User: The target is a cytoplasmic protein from Desulfobacterales: MTANNDQDDIVIIPHNKLKPETLQALIEDFVGREGSDYGKVKFSFEEKMQQVRRKLRSGRAMITFDQKSQTCNIVSENDPRVKAALNPGK

The starting binder is a nanobody: QVQLAESGGGLVQPGGSLRLSCSASGGNFALLIMGWYRQAPGKQRELVASIRSLIEDITNYADSVKGRFTISRDNVEKRVYLEMNNLKPEDTAVYYCNARRRGVDYWGQGTQVTVSS

Predicted structure:
Amino acid sequence: MTANNDQDDIVIIPHNKLKPETLQALIEDFVGREGSDYGKVKFSFEEKMQQVRRKLRSGRAMITFDQKSQTCNIVSENDPRVKAALNPGK
Amino acid sequence: QVQLAESGGGLVQPGGSLRLSCSASGGNFALLIMGWYRQAPGKQRELVASIRSLIEDITNYADSVKGRFTISRDNVEKRVYLEMNNLKPEDTAVYYCNARRRGVDYWGQGTQVTVSS
């Protein structure tokens, strides 16, 4: 059985390569789309922004660019598309 | 919600120039693919030019306008421009500003460009 490789159209973009205003807008969009805070702790919008920036700096989150849709997203390092892109032989 | 407003259309002689401007409000402007489409009477709306901002601005043009039209954007002022040079009667159309986000299109109301003697 042959499975399609869904990473063919997905590129990982280092966060420090994006225009600063594009990175800021992407993080704002991501935080704005997140639902309620998890658990017992409430975070402000700015605190959530800083959490995302820290995850991007540490590599726990990645920026993907979908070449077909021409859109960027922020995803977890554990996202199947990220894992497939980083380990194409598997 | 993205709202778009065009300006700069008008009547011009063949060989002349016009600069269209589009302002955007709402949404995350830097994430939008911005573009200009045009529609002449009795014809389908067609892409004229598009531009997206990631690492650098990446532009795309219809073959019929390459070398004559230039699209640009200002992510701080949330504006996109279409500089149109060496205009031809075939460029006569209503020009629409377009914004695209995740497969969703947003449109302005359009601005008339008429190229006539």

How does it sit?

Model: All structures and binding outcomes here come from computation, not measurement. Numbering runs sequentially along each chain, without an antibody scheme. The binder's CDR1 lies against the target's helical residues Glu21, Ala25, Leu26 and Asp29. CDR2 meets a hydrophobic patch of target Ile13, Leu18, Phe65 and Cys72, while CDR3 reaches Asp29, Thr71 and Asn73. Each variant is compared with the template, meaning the best design so far.

User: Binder Arg102 forms a salt bridge with target Asp29, hydrogen-bonds to Asn73, packs against Thr71 and lies near the like-charged Arg33. Does R102L gain or lose affinity?

Model: It loses predicted affinity. No reliable pose emerges, perhaps because leucine can supply neither polar interaction.

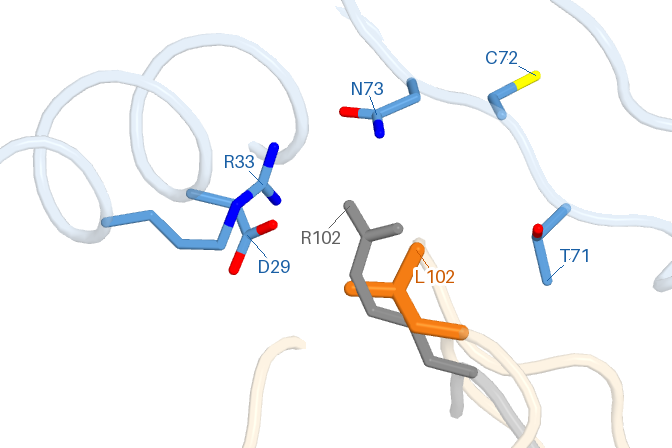
R102L near target Asp29, Arg33 and Asn73, with the old side chain gray, the new one orange and target residues blue. Here and below, any dashes link polar atoms that lie close in one sampled model; the text counts only contacts that most of the models share.

User: Binder Ser53 just grazes target Lys19 and Thr22. Does S53K make a weaker binder?

Model: Yes, much weaker in the prediction, with an uncertain placement. A long, positive side chain may be hard to accommodate beside target Lys19.

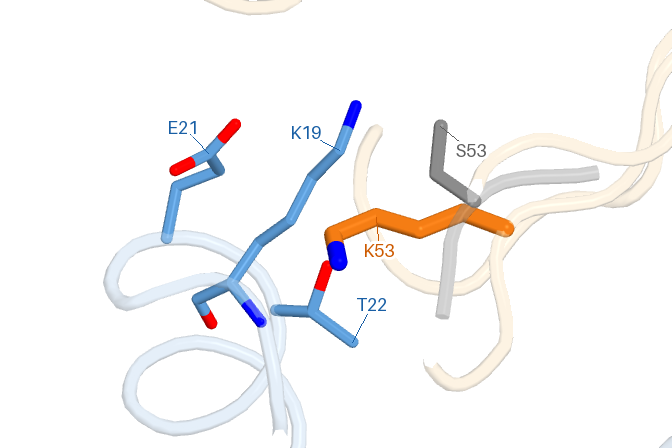
S53K laid onto the template's pose, near target Lys19, Glu21 and Thr22.

User: Binder Arg52 rests on target Phe65 and hydrogen-bonds to Gln70, while binder Glu56 brushes Lys19. What consequence do R52I and E56G have together?

Model: Predicted binding becomes stronger, and this variant is the new template. Ile52 packs against target Phe65 and Gln70, Gly56 still brushes Lys19, and binder Ser53 gains a hydrogen bond to Thr22. Isoleucine may suit the aromatic ring and glycine may relax the loop, but their effects cannot be separated.

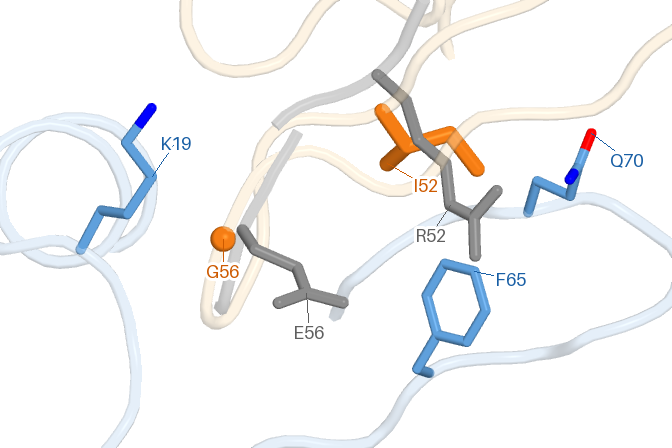
R52I and E56G with target Lys19, Phe65 and Gln70.

User: With binder Ile52 against target Phe65 and Gln70, should I prioritize I52L?

Model: No, predicted binding falls sharply, and the pose is unresolved. The two residues are isomers, so shape probably matters here beyond hydrophobicity.

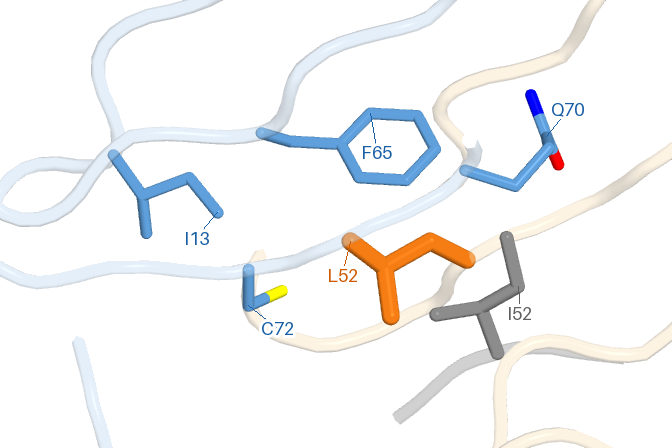
I52L near target Ile13, Phe65, Gln70 and Cys72.

User: In the template, binder Asn28 touches target Ala25 and hydrogen-bonds to its backbone, and binder Ile33 packs against Gln70. With N28P and I33T, is the complex more or less stable?

Model: More stable, as modelled, so both enter the template. Pro28 has no consistent target contact, and Thr33 only skims target Gln70. The contacts do not explain the gain, though proline might stiffen CDR1.

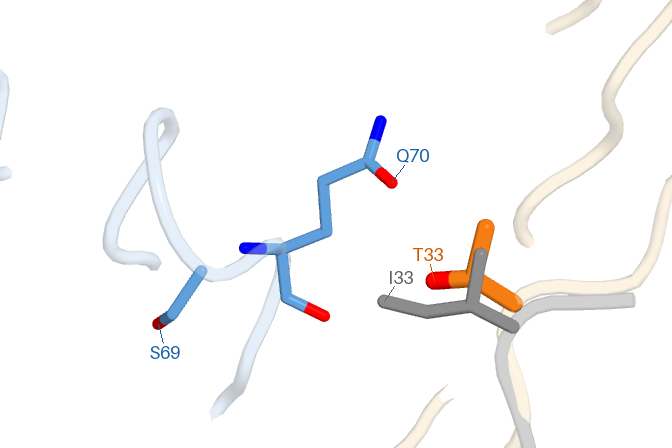
I33T beside target Ser69 and Gln70.

User: Binder Leu54 contacts target Ile13, Leu18 and Phe65, with a backbone-to-backbone hydrogen bond to Lys19. Binder Ile55 rests on Lys17. Does affinity rise or fall with L54M and I55W?

Model: Predicted affinity falls steeply. Met54 keeps the backbone bond but trades target Ile13 for Cys72, while Trp55 leaves Lys17 for Ile13. The patch may fit the original shapes better, though either substitution could be responsible.

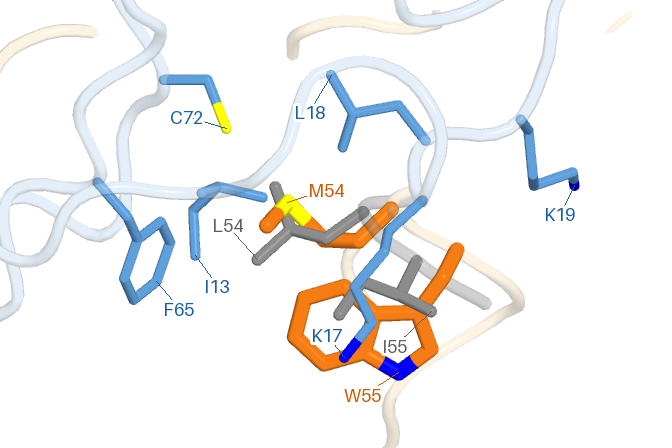
L54M and I55W among target Ile13, Lys17, Leu18, Phe65 and Cys72.

User: Binder Arg102 still engages target Asp29, Thr71 and Asn73. Does R102L weaken this template?

Model: Yes, it is predicted to be weaker. Leu102 retains only the packing against target Thr71. Binder Arg101 gains a hydrogen bond to the Cys72 backbone but approaches the positive Arg33. That probably cannot replace the lost salt bridge and bond to Asn73.

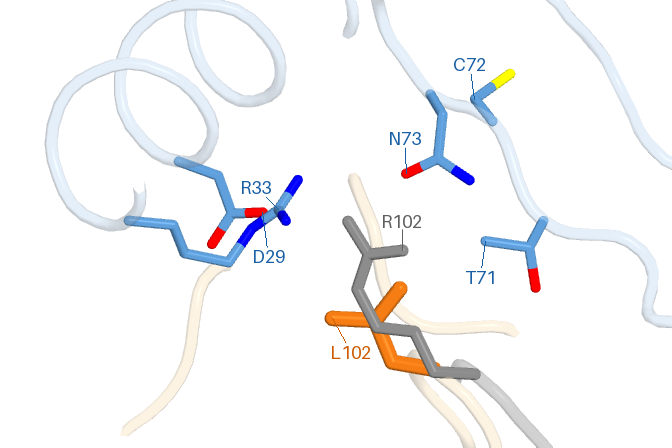
R102L with target Asp29, Arg33, Thr71, Cys72 and Asn73.

User: What do I52M and R102W do, given binder Ile52's packing on target Phe65 and Gln70, and binder Arg102's links to Asp29 and Asn73?

Model: Computed binding becomes far weaker, and the binder shifts. Met52 keeps only target Phe65. Trp102 hydrogen-bonds to Asp29 and spreads across a surface including Leu26, Phe30 and Ile74. However, the salt bridge disappears, and binder Ala30, Ser53 and Leu54 lose their contacts with Glu21, Thr22 and Ile13, respectively. The new packing seems to come at the expense of the overall fit.

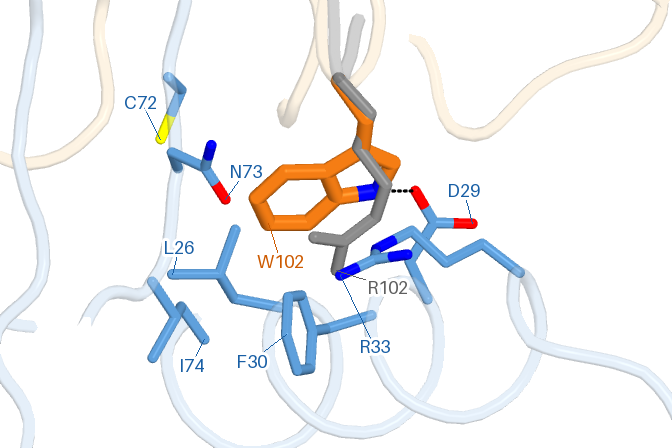
R102W near target Leu26, Asp29, Phe30 and Ile74, with the old binder laid onto the new pose.

User: Binder Leu31 lies against target Ala25, Leu26 and Asp29. Is L31M worth prioritizing?

Model: Yes, predicted binding rises, and it joins the template. Met31 touches the same residues, while binder Pro28 now reaches target Ala25 and Asp29, and binder Leu54 reaches Cys72. Flexible, unbranched methionine may let the loops settle closer.

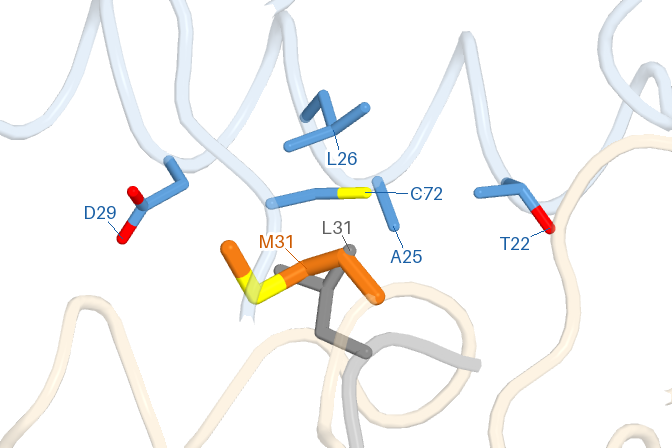
L31M against target Ala25, Leu26 and Asp29.

User: Binder Ala30 touches target Glu21. Binder Arg100 packs against Thr71 and hydrogen-bonds to the Ser69 backbone. Would A30L with R100K make the complex more or less stable?

Model: Much less stable by prediction, with no dependable pose. Crowding at the helix or loss of the hydrogen bond could contribute, but this pair cannot distinguish them.

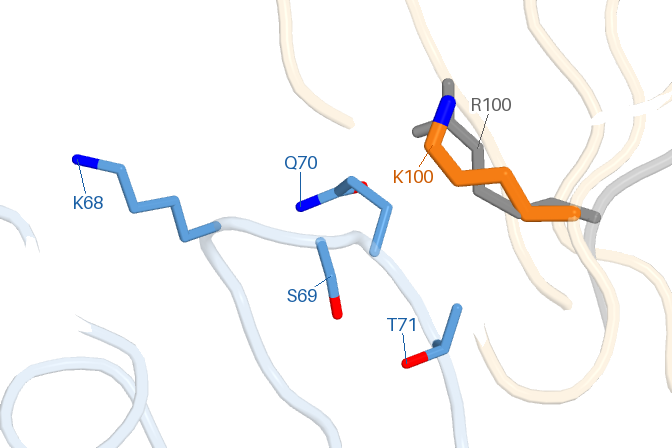
R100K near target Lys68, Ser69, Gln70 and Thr71.

User: Does A30L alone, replacing that alanine beside target Glu21, gain or lose affinity?

Model: It loses a great deal of predicted affinity, and its placement is unclear. This substitution is enough to do the damage, suggesting little room against the helix.

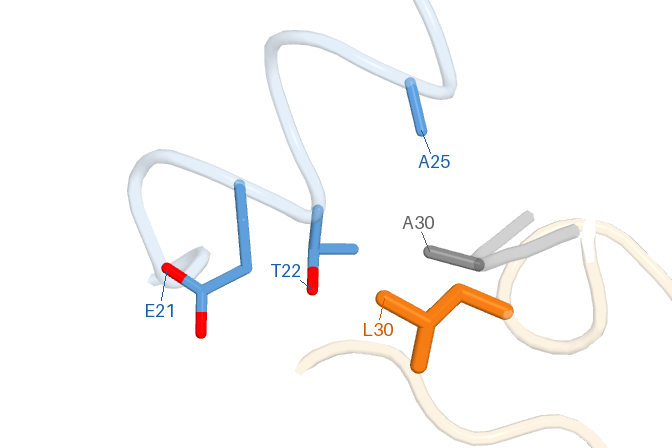
A30L beside target Glu21, Thr22 and Ala25.

User: Binder Ala30 meets target Glu21, and binder Arg102 now packs against Arg33 and Asn73 while bridging to Asp29. Is A30L with R102L a weaker binder?

Model: Yes, far weaker as computed, again without a settled pose. Removing the salt bridge apparently does nothing to relieve the likely crowding at binder position 30.

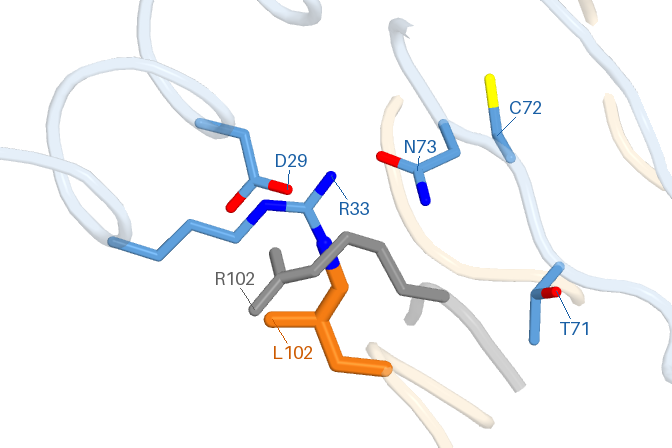
R102L near target Asp29, Arg33, Thr71 and Asn73.

User: Binder Thr33 now packs against target Gln70 and hydrogen-bonds to its backbone. What follows from T33L?

Model: Predicted binding becomes much weaker, and no convincing pose appears. Leucine lacks the hydroxyl, but so does the starting isoleucine, which has a defined pose. Branching next to the backbone, shared by threonine and isoleucine, may therefore matter too.

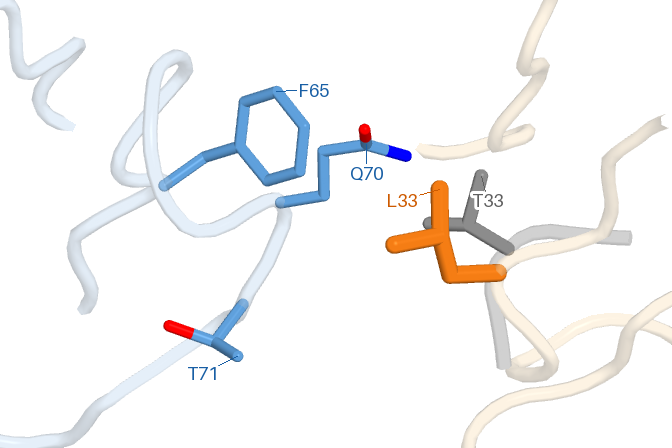
T33L near target Phe65, Gln70 and Thr71.

User: Should I prioritize R100K alone, given binder Arg100's contacts with target Thr71 and the Ser69 backbone?

Model: There is no particular reason to, as predicted binding is about the same. The template keeps arginine. Lys100 retains target Thr71 but loses the hydrogen bond, which thus looks dispensable. This also points to A30L as the liability in their earlier pairing.

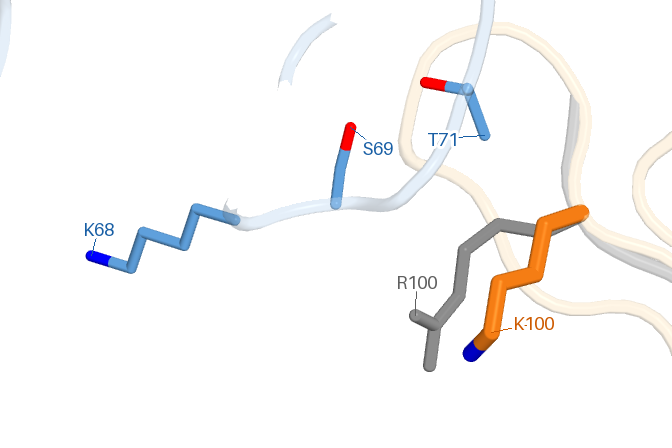
R100K with target Lys68, Ser69 and Thr71.

User: Binder Met31 contacts target Ala25, Leu26 and Asp29, and binder Ile52 contacts Phe65. How stable is the complex with M31F and I52L?

Model: Far less stable in the model. Both new residues keep those partners, but binder Pro28 loses target Ala25 and Asp29, and binder Ala30 moves from Glu21 to Thr22. The ring may displace CDR1, although I52L is already unfavorable alone, so phenylalanine's share is unknown.

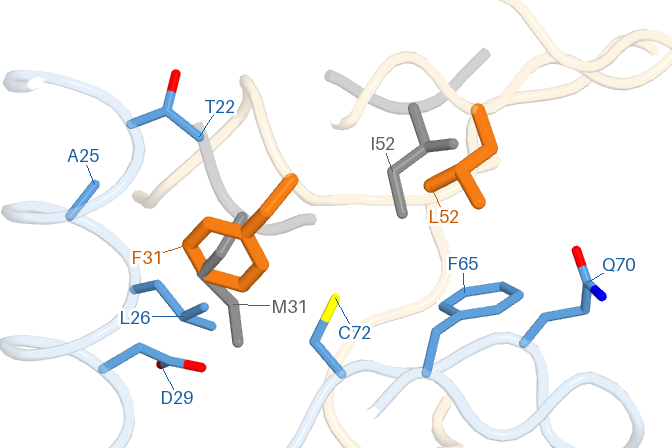
M31F and I52L with target Ala25, Leu26, Asp29 and Phe65.

User: Binder Ile52 packs against target Phe65, and binder Ser53's backbone hydrogen-bonds to Thr22. Is affinity gained or lost with I52M and S53Q?

Model: Much of the predicted affinity is lost. Met52 still meets target Phe65 and Gln53 bonds to Thr22, but the pose moves, taking binder Pro28 and Met31 off Ala25. Longer side chains in CDR2 may lever CDR1 away from the helix.

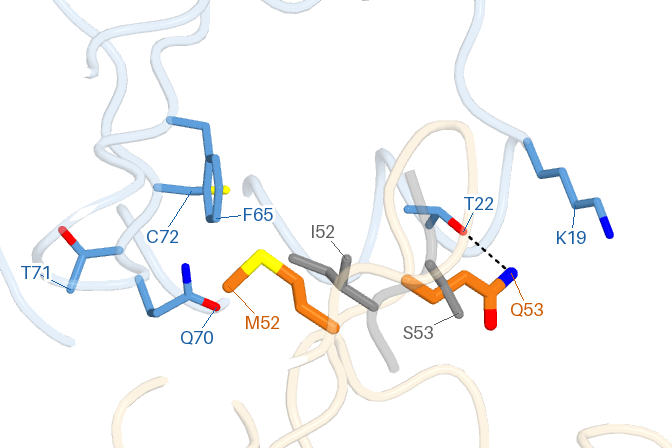
I52M and S53Q near target Lys19, Thr22, Phe65 and Gln70.

User: Binder Thr33 bonds to the target's Gln70 backbone, and binder Arg101 forms a salt bridge with Asp29. Do T33W and R101F weaken binding?

Model: Yes, severely, according to the prediction, and the pose is indeterminate. Two polar interactions give way to bulky rings, and either could be the main cost.

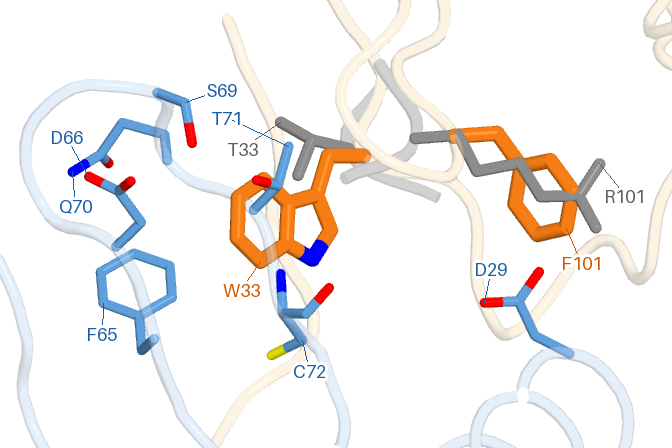
T33W and R101F laid onto the template's pose, near target Asp29, Phe65 and Gln70.

User: Binder Ser53 holds target Thr22 through its backbone, and binder Gly56 lightly touches Lys19. What is the effect of S53K with G56N?

Model: Modelled binding becomes far weaker, with no trustworthy pose. S53K alone does similar harm to the starting design, so it may be sufficient here, leaving asparagine's effect open.

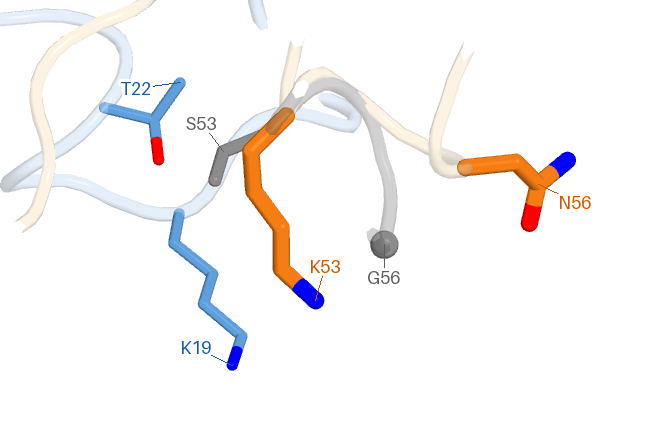
S53K and G56N near target Lys19 and Thr22.

User: Binder Pro28 rests on target Ala25 and Asp29. Should I prioritize P28R?

Model: No, predicted binding drops heavily, and the binder has no clear placement. Although acidic target residues lie nearby, arginine may be too large, or the loop may benefit from proline's rigidity.

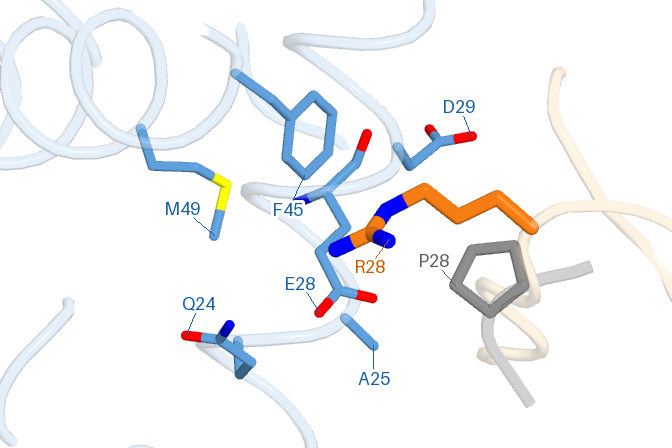
P28R laid onto the template's pose, near target Ala25, Glu28 and Asp29.

User: Which design is best overall?

Model: The template carrying N28P, L31M, I33T, R52I and E56G is predicted to bind far better than the start, with moderate confidence in its interface: QVQLAESGGGLVQPGGSLRLSCSASGGPFAMLTMGWYRQAPGKQRELVASIISLIGDITNYADSVKGRFTISRDNVEKRVYLEMNNLKPEDTAVYYCNARRRGVDYWGQGTQVTVSS

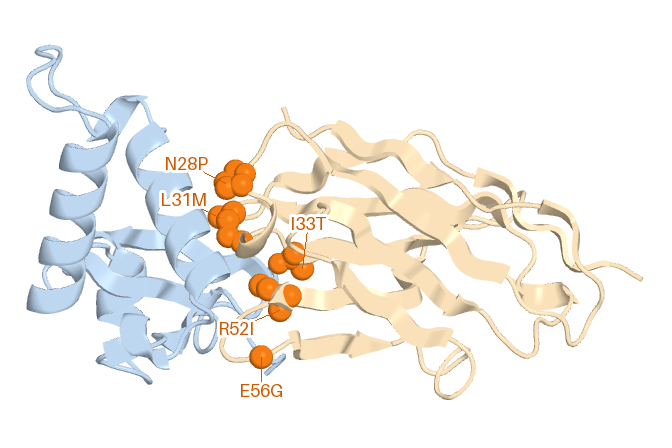
The final complex, with the target pale blue, the binder pale orange and side chains that differ from the start as orange spheres.

User: What does this target want from a binder?

Model: The predictions favor a close fit along the target's helix, with binder Pro28, a small Ala30 and a flexible Met31. On the hydrophobic patch they favor binder Ile52 and Leu54, flanked by a small Ser53 and by Ile55, with backbone hydrogen bonds to target Lys19 and Thr22.

Around these, the favored design pairs binder Thr33 with the target's Gln70 backbone, binder Asp57 with Lys19, and binder Arg101 and Arg102 with Asp29. Position 100 accepts arginine or lysine.

The predictions argue against leucine at binder positions 30, 33, 52 and 102, lysine at 53 and arginine at 28. Every variant adding an aromatic ring also fares badly, though each carries a second substitution. Shape and charge pairing appear to count for more than added hydrophobic bulk.